Mutating a minibinder against a molybdopterin-dependent oxidoreductase

The target is a molybdopterin-dependent oxidoreductase from Streptomycetaceae, possibly a single domain of it. Its sequence: MSRLSPTSRTTAVRPAPEGVERAGPGRLVIRGQVRRPLTLTVAELRQRWAQRRAAVVFDCAKNGPQHHTFEGPLLREVLDAAEPAFDARRRKDRSRYVLTVAGGDGHHTVLSWAEIDADFGDAPILLATAMDGRGLEGAGSQLVVPSDRCGARYISAVTGIWLGTCAPPGPE

The binder is a helical miniprotein of 84 residues, starting from: MMSREEKVEKLKEILEKYGEKIIKAVEEGDYEKFKEAEIEGVDEIKRDFGFNIPAETLLKILKVVGSDDYLERKAKRTLDAYER

Predicted starting complex, target first:
Amino acid sequence: MSRLSPTSRTTAVRPAPEGVERAGPGRLVIRGQVRRPLTLTVAELRQRWAQRRAAVVFDCAKNGPQHHTFEGPLLREVLDAAEPAFDARRRKDRSRYVLTVAGGDGHHTVLSWAEIDADFGDAPILLATAMDGRGLEGAGSQLVVPSDRCGARYISAVTGIWLGTCAPPGPE
Amino acid sequence: MMSREEKVEKLKEILEKYGEKIIKAVEEGDYEKFKEAEIEGVDEIKRDFGFNIPAETLLKILKVVGSDDYLERKAKRTLDAYER
């Protein structure tokens, strides 16, 4: 049956799925096209993976350079534990995947999987467990994107990460 | 004359050294030490390997430390891009 607006909306192609599961403060879930969905606390992020340190410098026209340090695992290494459902027989399969990262304040951002994959962009994005020497167990993990000049992708209090494909809408 | 493996290890050590200095400078709020570490890193690479790495390129590498596999990959890519 043909519809004037099959989706009933004009939202962007492949928006974050409605009803993406999110955890409460201090916890995060990893869902989507993964073989082993995860629910993690900040303490588990600290305990289960090697911790990296990152120095971030934001340009601030009003206040001059702003500096922070972060500690935490690489996002890719945490996501590897969720076992993304890539088809290893398809050479380009990994390049079709997108991550939606949501925080407790309703803010979200998008990354490509290729952006963090060592065969592609190899960006050292972290799920921080500490900021400026202070643990984040109470506040929740911080997404850290060291290569960005703008801080807009630094999602605070991460509650959910969804991995899925990003393809043009099909006729179905 | 260093082998490729020795070059990778030597460059990785330099990257870790200056990455640690940059992180420490940020922790202390010492912007002058931050800038000094960047300049010193470029200069040491020039002395030891004979090539110039752009300061902005080096800074992007030095923002993250504590991952030997990451720094090894960046050392290899830097040698490939800049070695004569």

The site on the target includes strand residues Arg52 to Val57 and His67 to Thr69, along with loops bearing Asp122 and Pro124. Nothing here is measured in a laboratory: both structures and outcomes are computer predictions. Each round mutates the best design so far, and residues belong to the binder unless identified as the target's.

Round 1. Q: Ile23 in helix 1 rests against target Arg53, and Lys63 in helix 3 shares a backbone hydrogen bond with target Ala55. What is the verdict on Ile23Phe/Lys63Ser? A: Beneficial, by prediction, and both mutations are carried forward. Phe23 reaches target Ala54 and Thr69 as well as Arg53, while Ser63 keeps the backbone bond and Glu27 loses contact with target Thr69. The ring may cover the strands better, but this round cannot separate the two mutations.

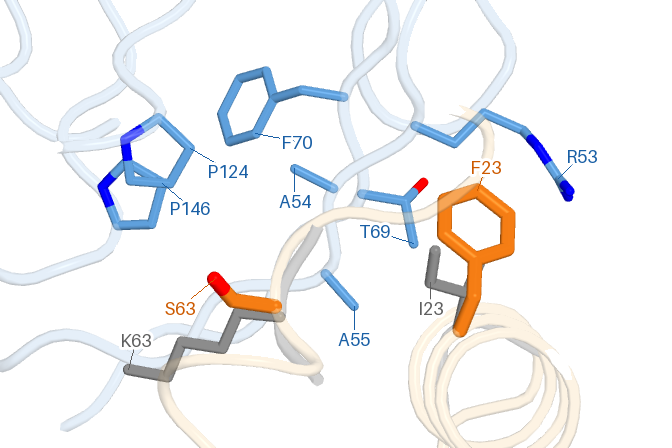
Ile23Phe/Lys63Ser near target Arg53, Ala54, Ala55 and Thr69, with old side chains gray, new ones orange and target residues blue. These views use one predicted model apiece and draw its polar contacts as dashes; the discussion ignores those that don't recur across predictions.

Round 2. Q: Lys74 in helix 4 only grazes target Gly121 and Asp122. Does Lys74Gln compromise binding relative to the best design so far? A: No, it is a large predicted improvement, and it is kept. Gln74 hydrogen-bonds to target Asp122, and Arg77 gains a hydrogen bond to the backbone of target Phe120. The shorter, neutral side chain probably sits better against this loop than lysine does.

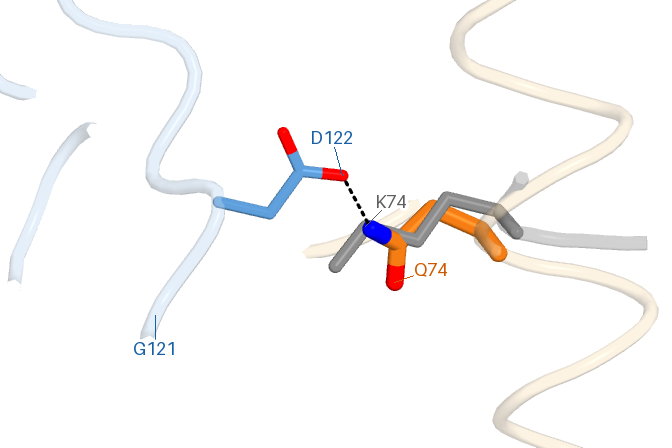
Lys74Gln beside target Gly121 and Asp122.

Round 3. Q: Ile22 in helix 1 has no lasting contact with the target, while Tyr70 in helix 4 lies against target Pro124. Before I order Ile22Met/Tyr70Arg, does it hurt binding? A: Yes, predicted binding suffers badly, and the pair is dropped. Met22 brushes target Ala55 and Arg70 still meets target Pro124. Val64 gains contact with target Ala54, and Gly66 a backbone hydrogen bond to target Arg52. These gains do not explain the decline, and either mutation could be responsible.

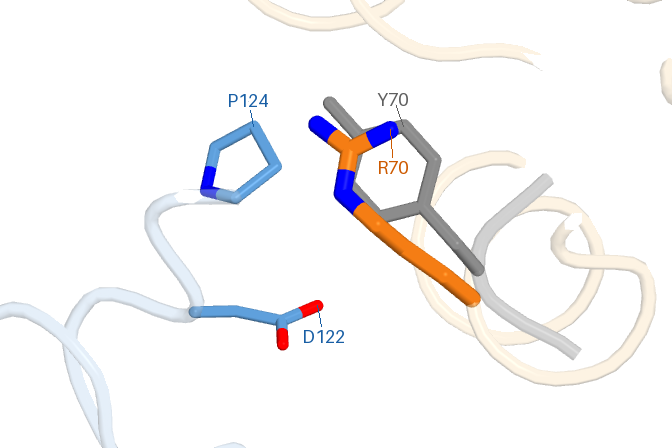
Tyr70Arg beside target Asp122 and Pro124.

Round 4. Q: Could Tyr70Arg alone, replacing the ring that lies on target Pro124, cost the binder some of its grip? A: Yes, the modelled grip loosens, so Tyr70 stays. Arg70 still touches the proline and Val64 picks up target Ala54, but a flexible, charged chain likely fits proline less well than an aromatic face. The loss is smaller than in round 3, suggesting that Met22 does additional harm there.

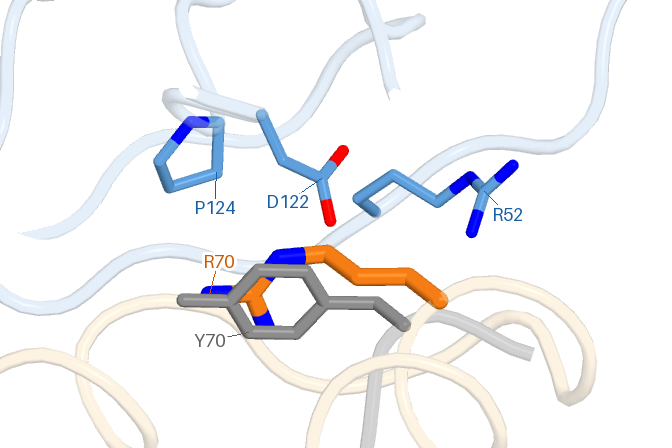
Tyr70Arg with target Arg52, Asp122 and Pro124.

Round 5. Q: Tyr70 contacts target Pro124, whereas Glu72, also in helix 4, has no regular partner on the target. Verdict on Tyr70Arg/Glu72Asp? A: Detrimental in the prediction, and neither is kept. Asp72 finds no partner either, Arg70 stays on the proline, and the Val64 and Gly66 contacts of round 3 return. The outcome resembles that of Tyr70Arg alone, so shortening the acid appears to offer no rescue.

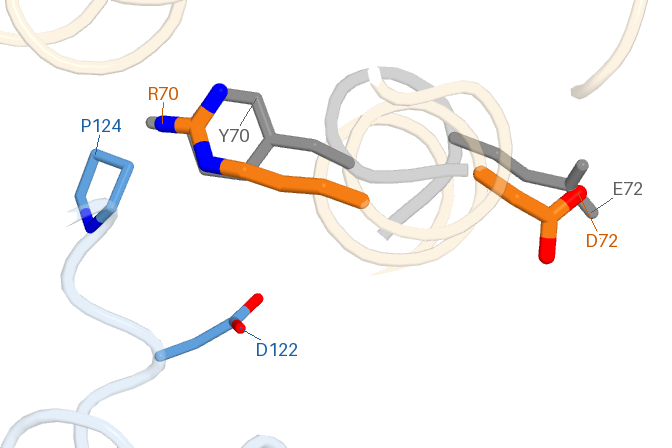
Tyr70Arg/Glu72Asp with target Asp122 and Pro124.

Round 6. Q: Val26 in helix 1 nestles among target Ala55, His67, His68 and Thr69. Does Val26Ala compromise binding? A: Yes, computed binding is weaker, and valine stays. Ala26 only skims target Ala55 and Thr69. Phe34 also loses target Val57, and Asp69 its salt bridge to target Arg52. A lone methyl group seems too small to fill this space and steady the binder.

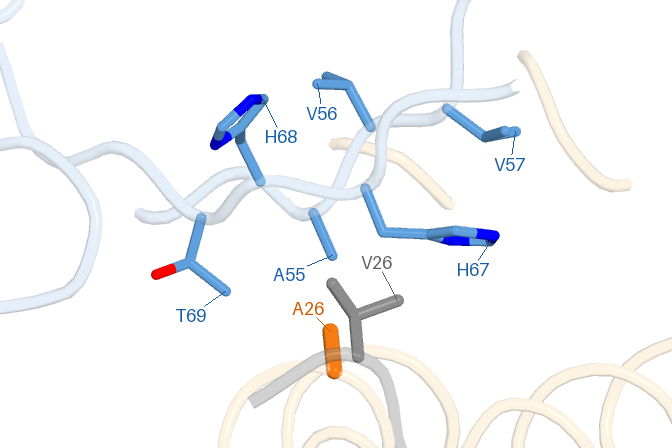
Val26Ala among target Ala55, Val57, His67, His68 and Thr69.

Round 7. Q: Val64, in the loop after helix 3, leans on target Pro124. Before Val64Ala goes on the order sheet, does it hurt binding? A: Yes, binding is predicted to suffer greatly, so it is set aside. Ala64 still touches the proline, so the contacts alone do not explain the drop. A plausible cause is that alanine buries less nonpolar surface.

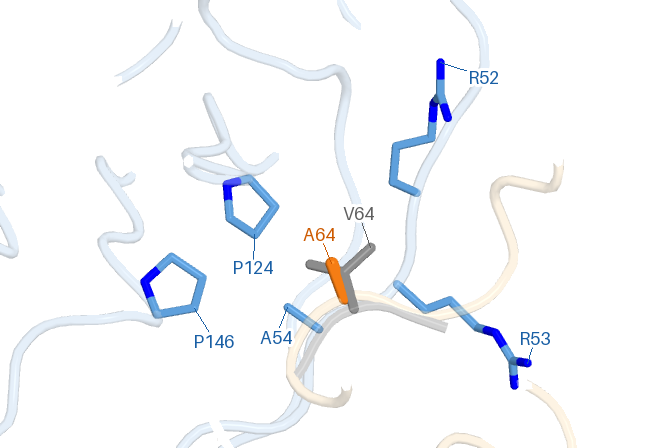
Val64Ala near target Ala54, Pro124 and Pro146.

Round 8. Q: Ser67, in the same loop, sits against target Arg52 and hydrogen-bonds to it. Could Ser67Ala cost the binder some grip? A: No, the predicted grip stays about as before, and the best design so far keeps serine. Ala67 still lies against target Arg52, which now forms a hydrogen bond with the Gly66 backbone. That bond may compensate for the missing hydroxyl.

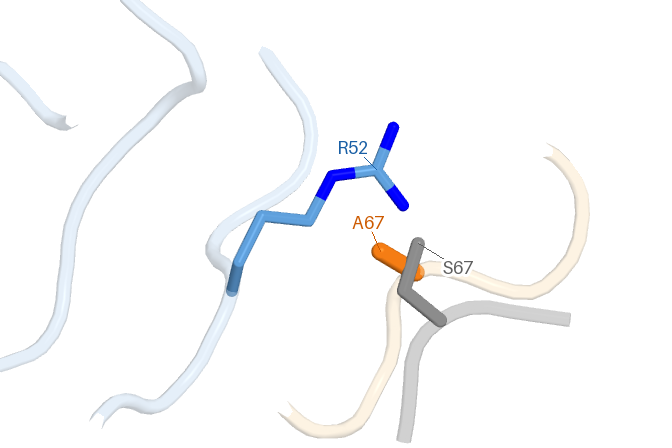
Ser67Ala beside target Arg52.

Round 9. Q: The binder's Ile53 lies in a loop and makes no consistent contact with the target. Verdict on Ile53Leu? A: Predicted to be detrimental, and not adopted. Leu53 does not engage the target either, so the contacts offer no explanation. The different branching might disturb the binder's own packing.

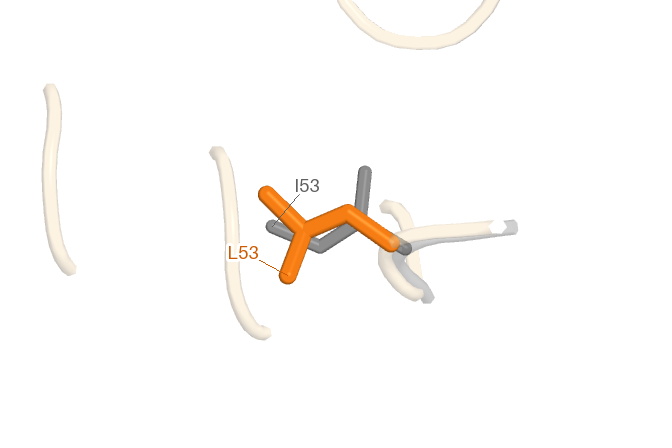
Ile53Leu, with no target residue near enough to draw.

Round 10. Q: Val26 fits against target Ala55 and His67 to Thr69. Does Val26Leu compromise binding relative to the best design so far? A: Yes, severely, according to the prediction, and valine again stays. Leu26 retains target Ala55 and His67 but loses His68 and Thr69. Since alanine also does worse, this spot appears to need valine's compact, branched shape.

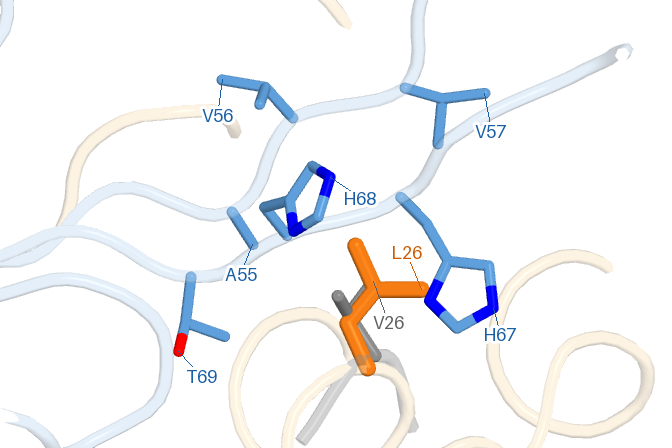
Val26Leu among target Ala55, His67, His68 and Thr69.

Round 11. Q: Arg77 in helix 4 hydrogen-bonds to the backbone of target Ala118 and Phe120. Before I order Arg77Asn, does it hurt binding? A: Yes, modelled binding suffers, so arginine remains. Asn77 has no stable contact with the target. Asparagine can donate hydrogen bonds too, but it is probably too short to reach these backbone carbonyls.

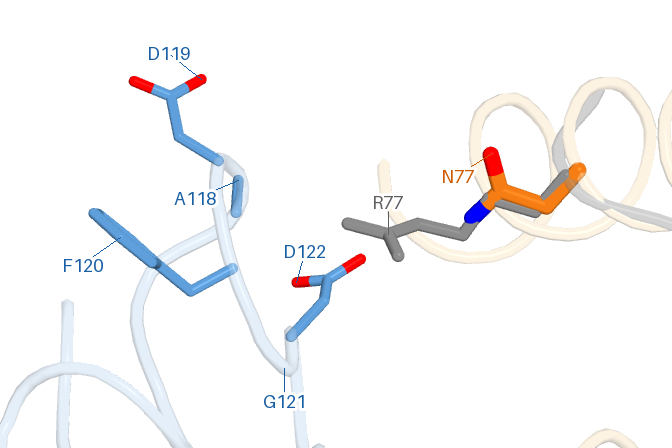
Arg77Asn and the target stretch from Ala118 to Asp122.

Round 12. Q: Phe34 in helix 2 presses on target Val57. Could Phe34Gln cost the binder some of its hold? A: No, the computed hold is much the same, though the mutation is not carried forward. Gln34 lightly touches target Val57 and His67, and Val26 loses contact with target His68. The aromatic contact here seems to contribute little.

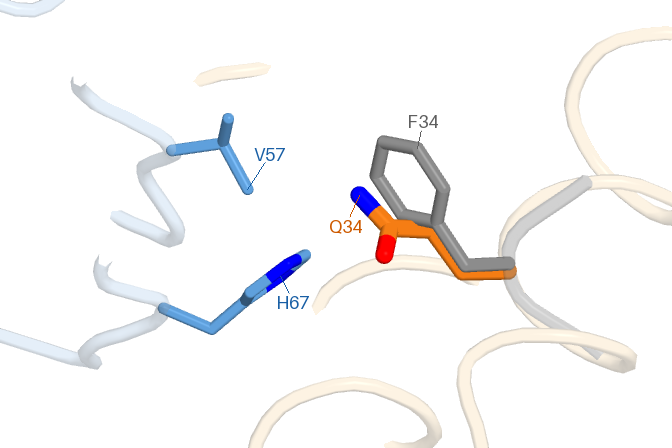
Phe34Gln near target Val57 and His67.

Round 13. Q: Phe23 now spans target Arg53, Ala54, Ala55 and Thr69. Verdict on Phe23Ile, which restores the starting residue? A: Strongly detrimental to predicted binding, so Phe23 stays. Ile23 reaches only target Arg53, although Val64 gains contact with target Arg52. This isolates one mutation from round 1 and supports the idea that the broad ring matters because it covers both strands.

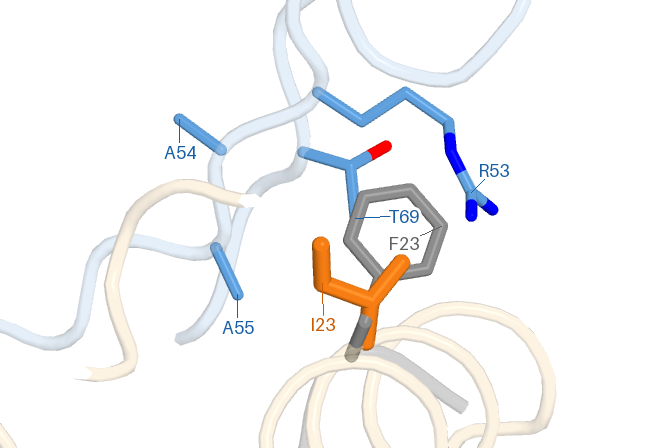
Phe23Ile against target Arg53, Ala54, Ala55 and Thr69.

Round 14. Q: Val64 in the loop rests on target Pro124. Does Val64Ile compromise binding? A: No, it is a predicted improvement, and it joins the best design so far. Ile64 keeps the proline and also reaches target Ala54 and Leu126. The extra carbon likely fills a nonpolar hollow, which agrees with the large loss on shrinking this residue to alanine.

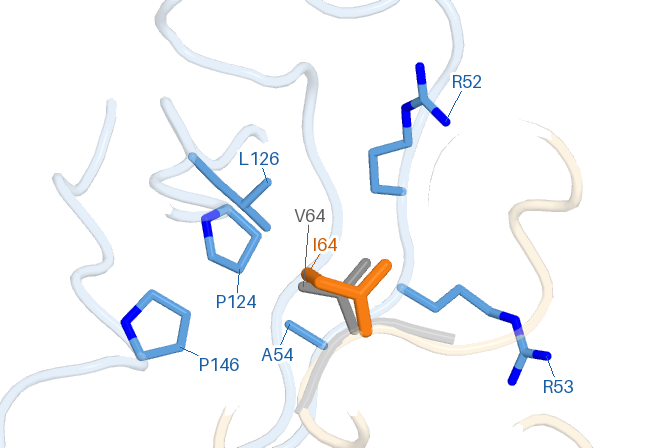
Val64Ile among target Ala54, Pro124 and Leu126.

Round 15. Q: Glu20 in helix 1 forms a salt bridge with target Arg53. Val65 in the loop lies against that same arginine and pairs with it backbone to backbone. Before I order Glu20Asp/Val65Thr, does it hurt binding? A: Yes, expected binding falls sharply, and both are discarded. Asp20 keeps the salt bridge, and Tyr70 gains contact with target Asp122. Thr65 keeps the backbone bond but trades its packing against the arginine for a hydrogen bond. That trade may be costly, though the shorter acid could also contribute.

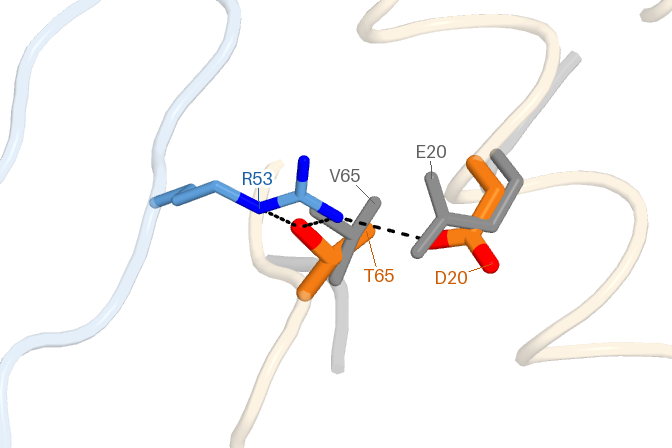
Glu20Asp/Val65Thr around target Arg53.

Round 16. Q: Val65 meets target Arg53 through both side chain and backbone. Could Val65Ser cost the binder some grip? A: Yes, the predicted grip loosens greatly, and valine is retained. Like threonine, Ser65 preserves the backbone bond and replaces packing with a hydrogen bond. Here the loss traces to position 65 alone, suggesting that covering the arginine's nonpolar stem is worth more than a polar bond that must compete with water.

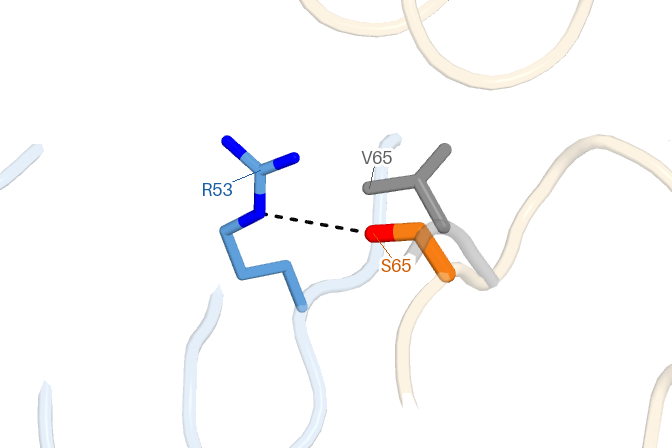
Val65Ser beside target Arg53.

Round 17. Q: Tyr70 in helix 4 covers target Pro124. Verdict on Tyr70Glu? A: Highly detrimental, as computed, so tyrosine stays. Glu70 leaves the proline and just grazes target Arg52. Ser67 no longer packs against that arginine and Arg77 loses its bond to target Phe120, although Tyr31 gains contact with target His67. With either charge doing worse here, the ring on proline is probably what counts.

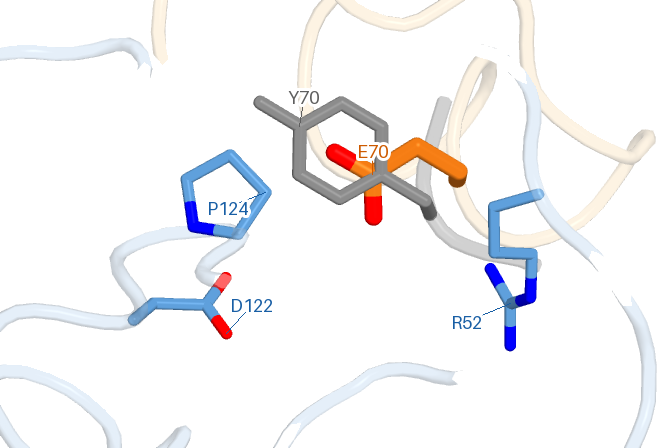
Tyr70Glu with target Arg52, Asp122 and Pro124.

Round 18. Q: Arg73 in helix 4 forms a salt bridge with target Asp122 but lies near the like charge of target Arg76. Does Arg73Met compromise binding? A: Yes, the predicted loss is large, and arginine is kept. Met73 touches target Asp122 without pairing charges. Ile64 loses target Leu126, Ser67 stops packing against target Arg52, and Asp69 is no longer near target Glu77. The salt bridge apparently outweighs any relief from charge repulsion.

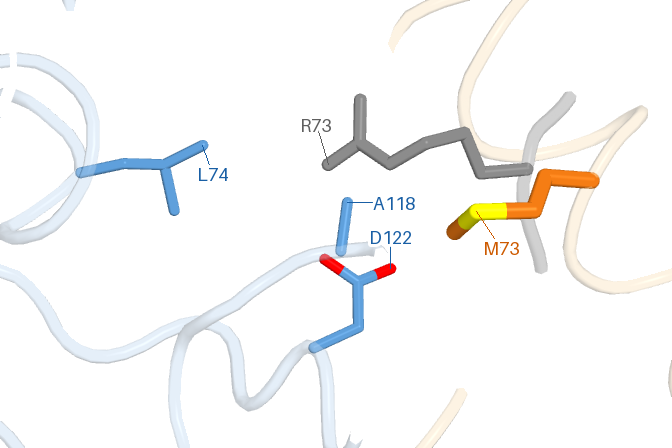
Arg73Met near target Leu74, Ala118 and Asp122.

The best design overall carries Ile23Phe/Lys63Ser/Val64Ile/Lys74Gln. It is predicted to bind far better than the starting design, with a confidently modelled interface. Its sequence: MMSREEKVEKLKEILEKYGEKIFKAVEEGDYEKFKEAEIEGVDEIKRDFGFNIPAETLLKILSIVGSDDYLERQAKRTLDAYER

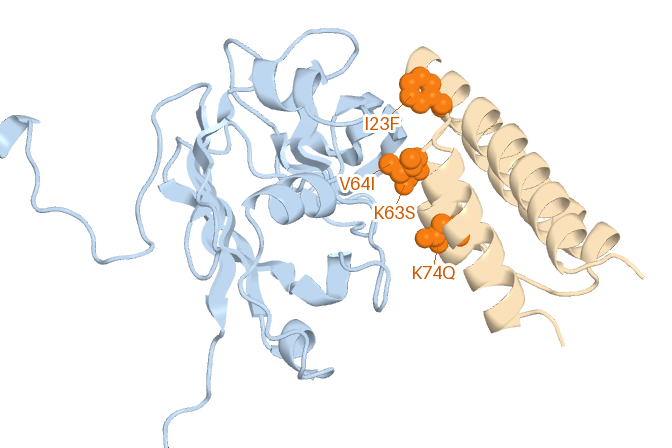
The whole final complex, with the target pale blue, the binder pale orange and side chains that differ from the start as orange spheres.

Against this target, the predictions favor closely fitted nonpolar side chains, arranged around the backbone bonds from binder positions 63 and 65 to target Ala55 and Arg53. They prefer phenylalanine at 23 across the strands, valine at 26, isoleucine at 64 toward target Leu126, valine at 65 on target Arg53, and tyrosine at 70 on target Pro124. Along helix 4 they also favor polar side chains that reach the target loop: Arg73 and Gln74 for target Asp122, and Arg77 for the nearby backbone.

Position 34 tolerates glutamine and position 67 alanine, while the separate contributions of Glu20 and Ser63 remain unknown. The predictions argue against a smaller or larger residue at 26, smaller ones at 23, 64 or 77, a polar one at 65, a charge at 70, and losing the charge at 73. Even a conservative mutation away from the interface, such as Ile53Leu, can weaken predicted binding.